# A nanobody against a bacterial peptidyl-prolyl cis-trans isomerase

Target isomerase: MAEITTESGLIYEDVTPGTGDEAKAGQRVSVHYTGWLTDGTKFDSSKDRNDPFAFPLGAGHVIKGWDEGVQGMKTGGVRKLTIPPHLGYGARGAGGVIPPNATLVFEVELLQVS

Starting nanobody: DVQLVESGGGLVQAGGSLRLSCAASGFTVGLYHMYWGRQAPGKGREWVSGILPKSSTTAYASSVKGRFTISRDNAKNTLYLQMNNLKPEDTALYYCARWIIVSLGEIYWGQGTQVTVSS

Co-folded model of the target and the binder:
Amino acid sequence: MAEITTESGLIYEDVTPGTGDEAKAGQRVSVHYTGWLTDGTKFDSSKDRNDPFAFPLGAGHVIKGWDEGVQGMKTGGVRKLTIPPHLGYGARGAGGVIPPNATLVFEVELLQVS
Amino acid sequence: DVQLVESGGGLVQAGGSLRLSCAASGFTVGLYHMYWGRQAPGKGREWVSGILPKSSTTAYASSVKGRFTISRDNAKNTLYLQMNNLKPEDTALYYCARWIIVSLGEIYWGQGTQVTVSS
Repeated sequence: MAEITTESGLIYEDVTPGTGDEAKAGQRVSVHYTGWLTDGTKFDSSKDRNDPFAFPLGAGHVIKGWDEGVQGMKTGGVRKLTIPPHLGYGARGAGGVIPPNATLVFEVELLQVS
Repeated sequence: DVQLVESGGGLVQAGGSLRLSCAASGFTVGLYHMYWGRQAPGKGREWVSGILPKSSTTAYASSVKGRFTISRDNAKNTLYLQMNNLKPEDTALYYCARWIIVSLGEIYWGQGTQVTVSS
């Protein structure tokens, strides 16, 4: 699958195209995800806890790279997101887990749109 | 469904120790990023210490490093903060929190437990 860089600087690649409903801003989505730092360190995974994560898409409830990068996915799809710091946690980082100026890598599987 | 209940606070003399507990329900504490924060009178909230899911990896604010230890007991679904060599500046309402890293709005906090350190 081709890697795409958006105008915001978000990079995404559909690892597995979805076949179901398309995720659009204003909808509630449910995903599995795994997140890494660029050095390969895994910092979180919903799969590890078998607990899909649901949120209102496009509503500012998640980091900006997710609000942009999950839009346009179809259910059953898997998308890799490479999120530059300004679309993530910026220069401040987060909670001792995300260092300053970190680029974040996620693999997101869209399970449901509602 | 998600609840966090802190306990173990109290009045203690400087140099003393306390162990705080955070009993969790509605989720498995060991599978989430968990942290302790505190709020001193008239000040904003301060992150104190965190622990990664499924890991012994911990992080500490510089003001408490070497004195405080975060841990968890998966059998009791409980997070702990061992506080040693307490100082008057540690006086605060201490609370625990669950965090999903990508979420900006789904942080769950308990009501907190008061720690007062007298000189």

The site includes aromatic and aliphatic target residues (Tyr33, Phe43, Phe53, Val62, Ile63, Trp66, Tyr89, Phe106), charged ones (Lys42, Asp44, Asp48, Arg49, Asp51), and the target loops carrying His61 and Ala94 to Ile98. All structures and effects described here come from computation rather than experiment.

Numbering is sequential along each chain and follows no antibody scheme. Residues belong to the binder unless marked as the target's. Each variant is built on and compared with the incumbent, the best design so far, and its mutations are carried forward only if it takes over.

## The CDR loops across the site

The first variant combines Tyr32Lys, Ile101Leu and Glu106Leu. In CDR1, Tyr32 lies against target Arg49 and hydrogen-bonds to target Asp51. In CDR3, Ile101 contacts target Phe43, Asp44, Val97 and Ile98, its backbone bonding to target Tyr89, while Glu106 grazes target Phe53 and Ala54. Predicted binding deteriorates sharply. No reliable complex emerges, so contacts cannot assign the blame.

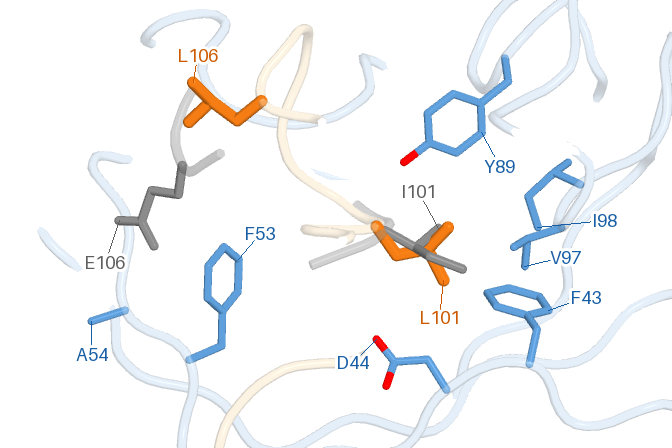
Ile101Leu and Glu106Leu near target Phe43, Phe53 and Tyr89, with old side chains gray, new ones orange and target residues blue. Only one of the repeated predictions is pictured each time, with dashes for its possible hydrogen bonds; some don't hold up in repeat predictions, and the text doesn't count them.

Gly105Thr adds a side chain where CDR3 only brushes target His61. The predicted change in binding is an increase, and this variant becomes the incumbent. Thr105 rests against that histidine, and Ala59 settles on target Gly96. Threonine probably supplies surface that glycine lacks and may steady the loop.

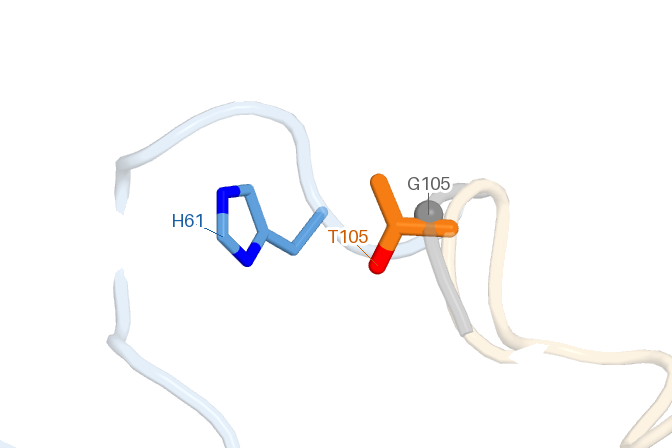
Gly105Thr beside target His61.

Leu52Gln replaces a CDR2 leucine touching target Phe43 and Val97. With it introduced, the computed verdict is improvement, and Gln52 joins Thr105 in the incumbent. Glutamine only skims target Val97, so its own contacts do not explain the gain. The benefit may be indirect: Lys54 now hydrogen-bonds to the backbone of target Asp48, although Leu31 loses a bond to target Arg49.

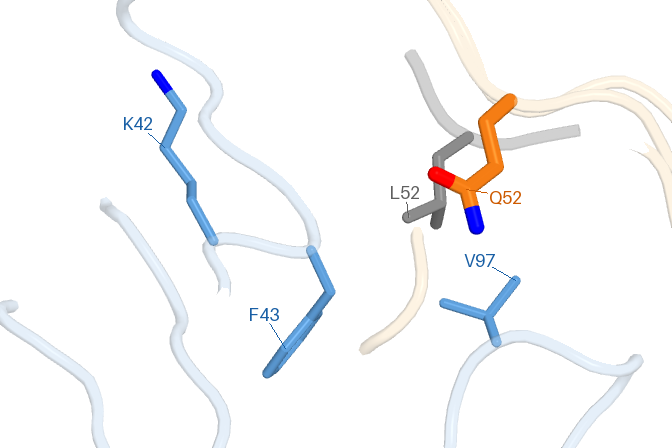
Leu52Gln with target Lys42, Phe43 and Val97.

Ile100Val, Ile101Leu and Leu104Gly come together in CDR3. Ile100 touches target Phe53, Ile101 now has backbone bonds to target Asp44 and Tyr89, and Leu104 nestles among target His61, Val62, Ile63 and Tyr89. Bearing these mutations, the nanobody is predicted to bind less strongly. Val100 keeps its contact, Leu101 loses target Asp44, and Gly104 retains only a backbone bond to target His61. Lost packing at 104 is a plausible cause, but is not isolated.

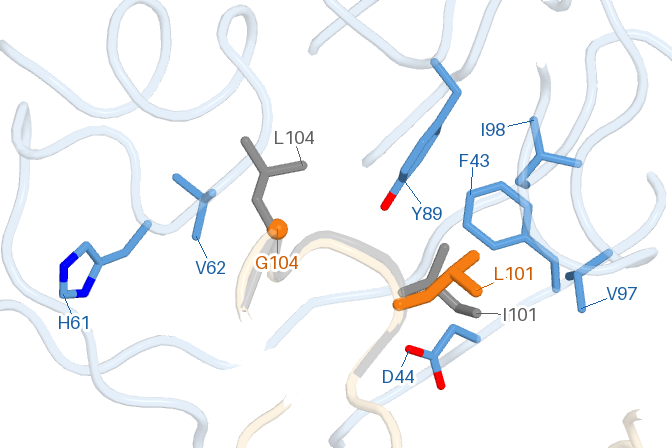
Ile101Leu and Leu104Gly with target Asp44, His61, Val62 and Tyr89.

## Around target Phe43, Asp44 and Arg49

His33Tyr alters a CDR1 residue that hydrogen-bonds to the backbone of target Phe43 and contacts target Asp44 and Val97. The predicted outcome is essentially no change, so the incumbent stays. Tyrosine bonds instead to the backbone of target Gly95 and still touches target Val97, apparently trading one anchor for another.

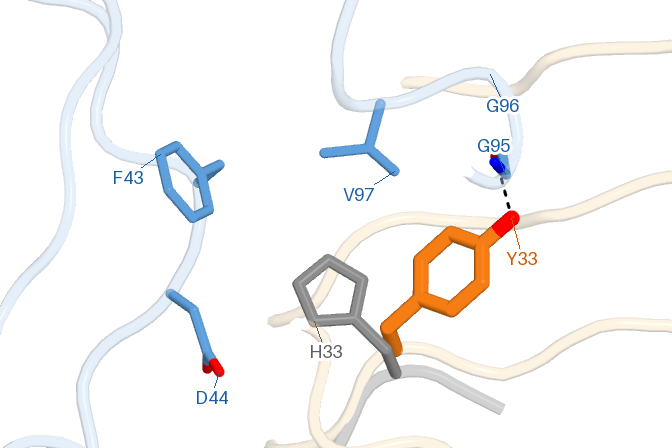
His33Tyr with target Phe43, Asp44, Gly95 and Val97.

Tyr32Arg puts a positive charge where tyrosine meets target Arg49 and Asp51. Modelled binding deteriorates greatly. Arginine forms a salt bridge with the aspartate but sits close to target Arg49, and repulsion, together with loss of the ring, may outweigh that bridge.

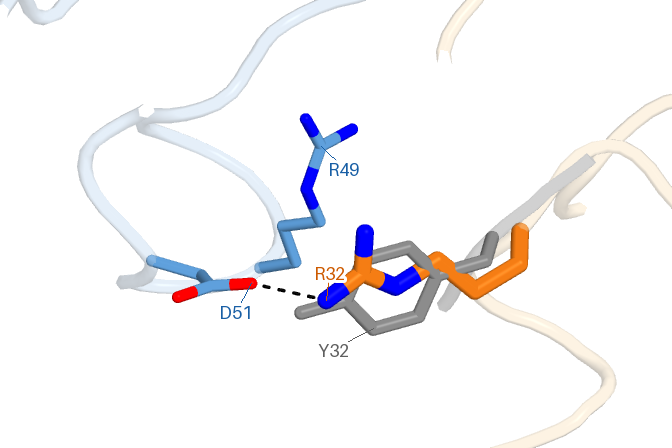
Tyr32Arg with target Arg49 and Asp51.

Ile101Pro removes the branched side chain lying against target Phe43, Asp44, Val97 and Ile98. The computed change in binding is negligible, and Ile101 stays. Proline loses target Val97 and Ile98 and, lacking an amide hydrogen, the bond to target Asp44. Its remaining packing and backbone bond to target Tyr89 seem sufficient, perhaps helped by rigidity.

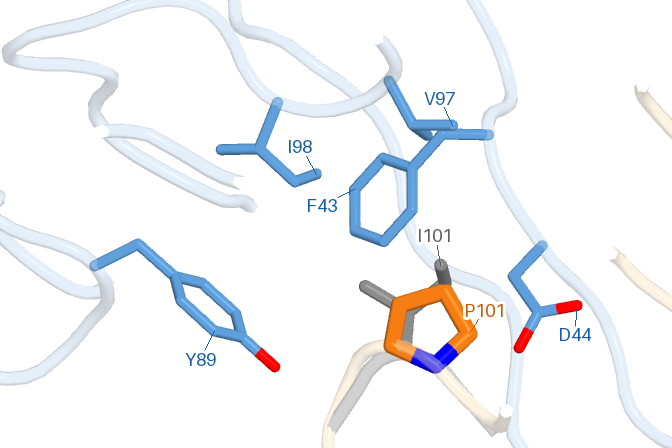
Ile101Pro with target Phe43, Asp44, Tyr89, Val97 and Ile98.

His33Phe puts a nonpolar ring where histidine bonds to the backbone of target Phe43. The predicted verdict is impairment. Phenylalanine still touches target Asp44 and Val97, but its ring cannot make that bond. Since tyrosine is tolerated, a polar group reaching the target backbone probably matters.

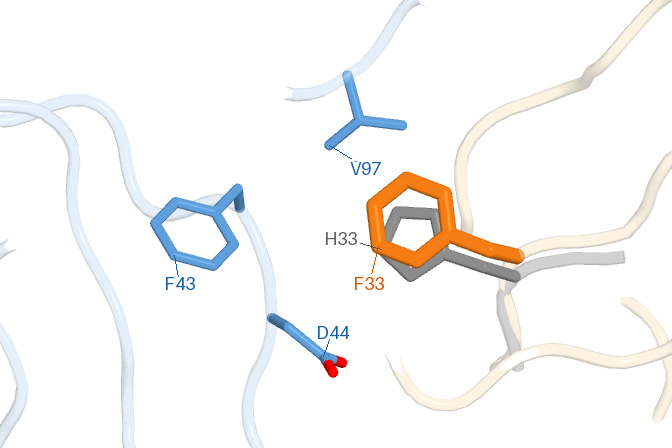
His33Phe with target Phe43, Asp44 and Val97.

Tyr32Asp places a negative charge at the contact with target Arg49 and Asp51. Bearing it, the nanobody is expected to bind far less strongly. Aspartate forms a salt bridge with target Arg49 but loses tyrosine's packing and hydrogen bond. Binder Arg98 pairs with target Asp51 while nearing the like charge of target Arg49. Charge pairing appears a poor substitute for tyrosine.

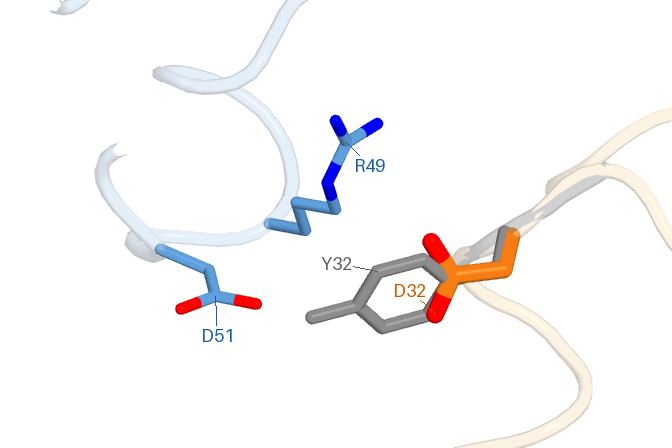
Tyr32Asp with target Arg49 and Asp51.

## The aromatic pocket and its surroundings

Tyr32Asn, Ala59Gly and Val102Leu are made together. Tyr32 engages target Arg49 and Asp51, Ala59 in CDR2 lightly touches target Gly96, and Val102 in CDR3 sits among target Phe53, Trp66 and Phe106. The predicted outcome is a steep decline. The binder cannot be placed with confidence, though the other Tyr32 variants suggest that losing tyrosine could suffice.

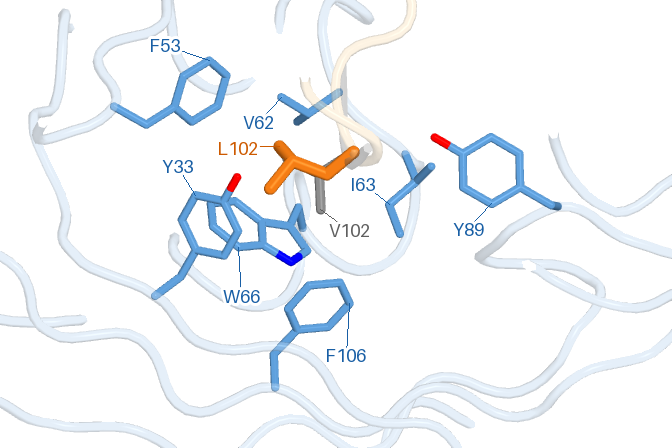
Val102Leu with target Phe53, Trp66 and Phe106.

Tyr32Lys, now alone, removes the same contacts with target Arg49 and Asp51. Predicted binding deteriorates severely. There is no dependable structure to interpret, but this mutation could by itself account for the first variant's result.

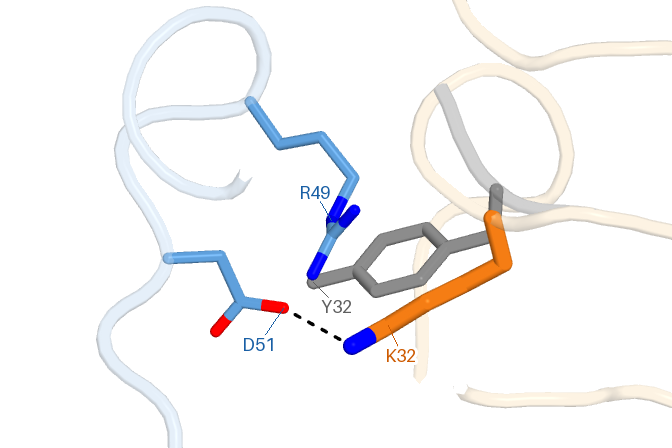
Tyr32Lys with target Arg49 and Asp51.

The next variant combines Gln52Phe, Ile100Pro and Ser103Thr. Gln52 skims target Val97, while Ile100 and Ser103 touch target Phe53. The computed change in binding is a large decrease. All the new residues keep those partners, and Thr103 adds hydrogen bonds to target His61 and Tyr89. Trp99 loses target Gly95 and Val97, but that also happens with the neutral His33Tyr, so contacts leave the drop unexplained.

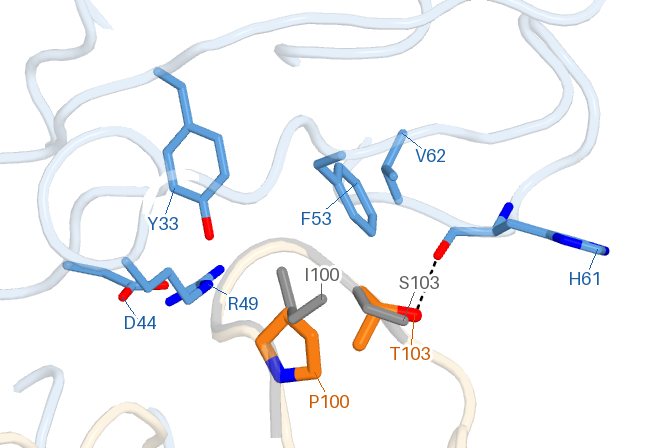
Ser103Thr and Ile100Pro with target Phe53, His61 and Val62.

Val102Leu alone enlarges the residue in the pocket of target Phe53, Trp66 and Phe106. If it is introduced, the modelled verdict is impairment. Leucine additionally reaches target Tyr33 and Val62, yet Trp99 loses target Val97 and Ile101 its bond to target Asp44. The extra bulk may displace the loop.

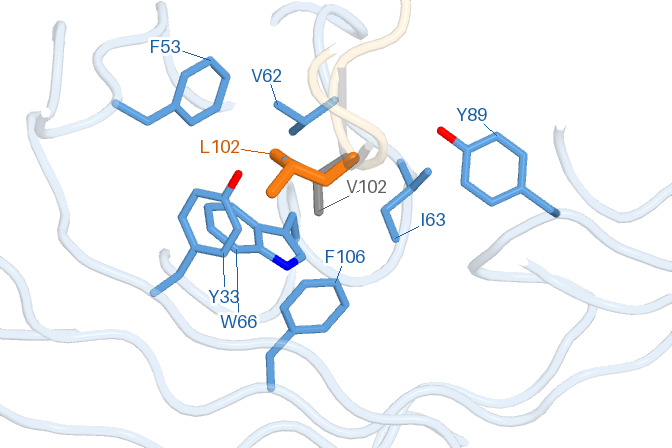
Val102Leu with target Tyr33, Phe53, Val62, Trp66 and Phe106.

## The target's His61 and Gly95 loops

His33Pro removes the ring that engages target Phe43, Asp44 and Val97. With this mutation, the nanobody is predicted to bind much less strongly. Proline touches only target Asp44. Like phenylalanine it offers no bond to the target backbone, and it may also distort CDR1.

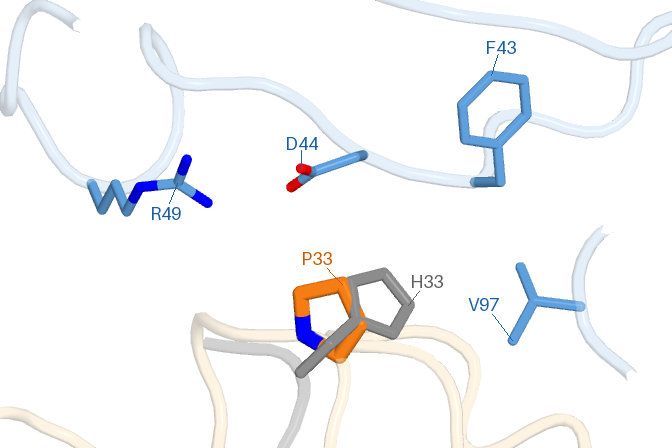
His33Pro with target Phe43, Asp44 and Val97.

Ser103Thr alone adds a methyl group beside target Phe53. The computed outcome is about the same binding, and serine stays. Threonine keeps that contact and gains a backbone bond to target Tyr89, without evident benefit. This suggests that the earlier drop with Gln52Phe and Ile100Pro involves at least one of them.

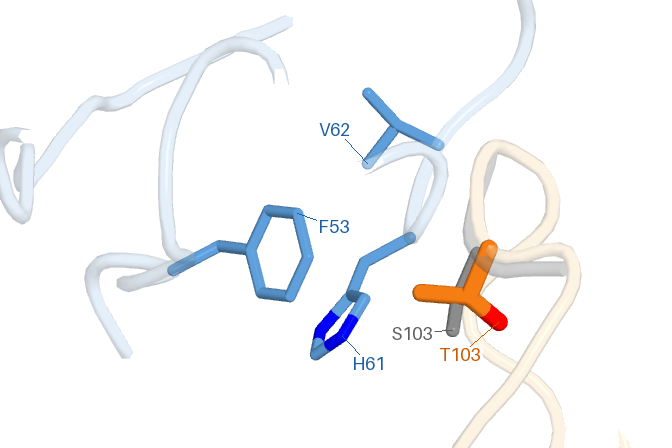
Ser103Thr with target Phe53, His61 and Val62.

His33Tyr, Gln52Leu and Glu106Asp are combined. His33 engages target Phe43, Asp44 and Val97, Gln52 grazes target Val97, and Glu106 has no lasting contact. Predicted binding improves, and this variant becomes the incumbent. Binder Tyr33 bonds to the backbone of target Gly95, the restored Leu52 covers target Phe43 and Val97, and Asp106 meets target Phe53. Lys54 gains a salt bridge with target Asp48. Leucine may suit the space that tyrosine leaves near target Phe43, but no single mutation can take the credit.

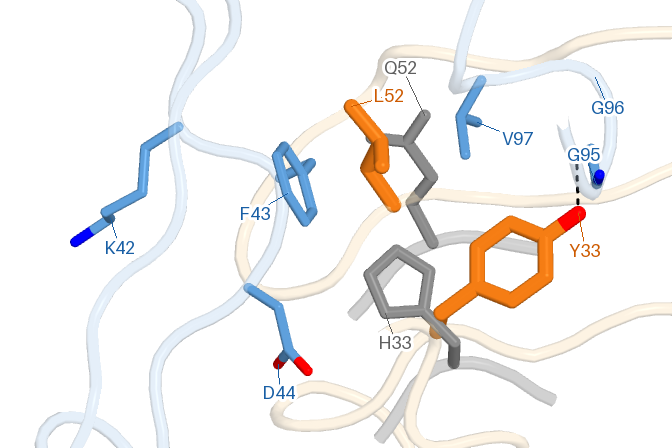
His33Tyr and Gln52Leu with target Phe43, Gly95 and Val97.

Ser103Thr is repeated in this incumbent, where serine touches target Phe53 and also bonds to the backbone of target His61. The predicted change in binding is a decrease. Threonine loses that bond, and Val102 and Asp106 lose contact with target Phe53. The methyl group, tolerated earlier, may crowd this arrangement of CDR3.

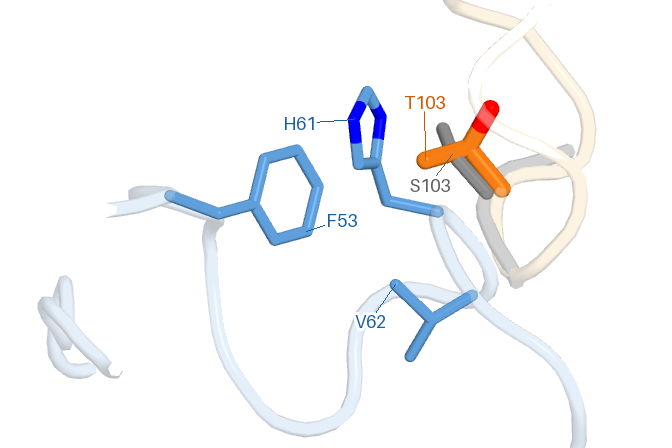
Ser103Thr beside target Phe53, His61 and Val62.

## The whole interface

The best design differs from the start by His33Tyr, Gly105Thr and Glu106Asp. Its predicted binding is far better, and its interface is modelled with confidence.

Final nanobody: DVQLVESGGGLVQAGGSLRLSCAASGFTVGLYYMYWGRQAPGKGREWVSGILPKSSTTAYASSVKGRFTISRDNAKNTLYLQMNNLKPEDTALYYCARWIIVSLTDIYWGQGTQVTVSS

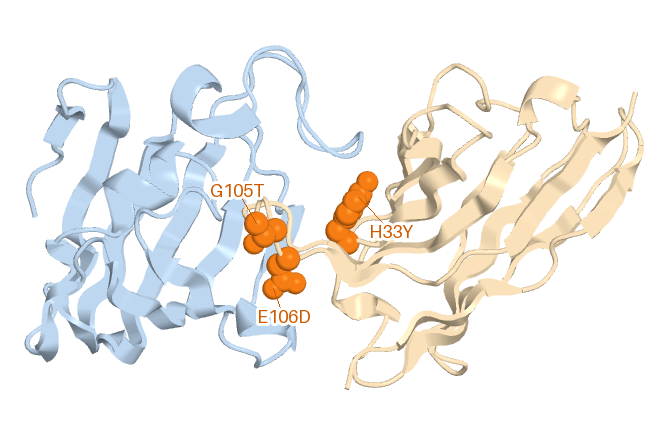
The final complex, with the target pale blue, the binder pale orange and side chains that differ from the start as orange spheres.

In CDR1, the predictions favor tyrosine at 32 against target Arg49 and Asp51, and a ring at 33 that can hydrogen-bond to the target backbone. Framework Trp47 covers target Gly95 and Gly96. Position 52 seems to depend on context: glutamine is preferred alongside His33, while the best design pairs leucine with binder Tyr33 and Asp106.

In CDR3, they favor a compact valine at 102 in the aromatic pocket, serine at 103, threonine at 105 and probably a large hydrophobic residue at 104. Backbone bonds to target His61, Ile63 and Tyr89 hold this loop in the model, and position 101 accepts isoleucine or proline. The predictions argue against charge at 32, phenylalanine or proline at 33, and extra bulk at 102, even when a mutation adds contacts.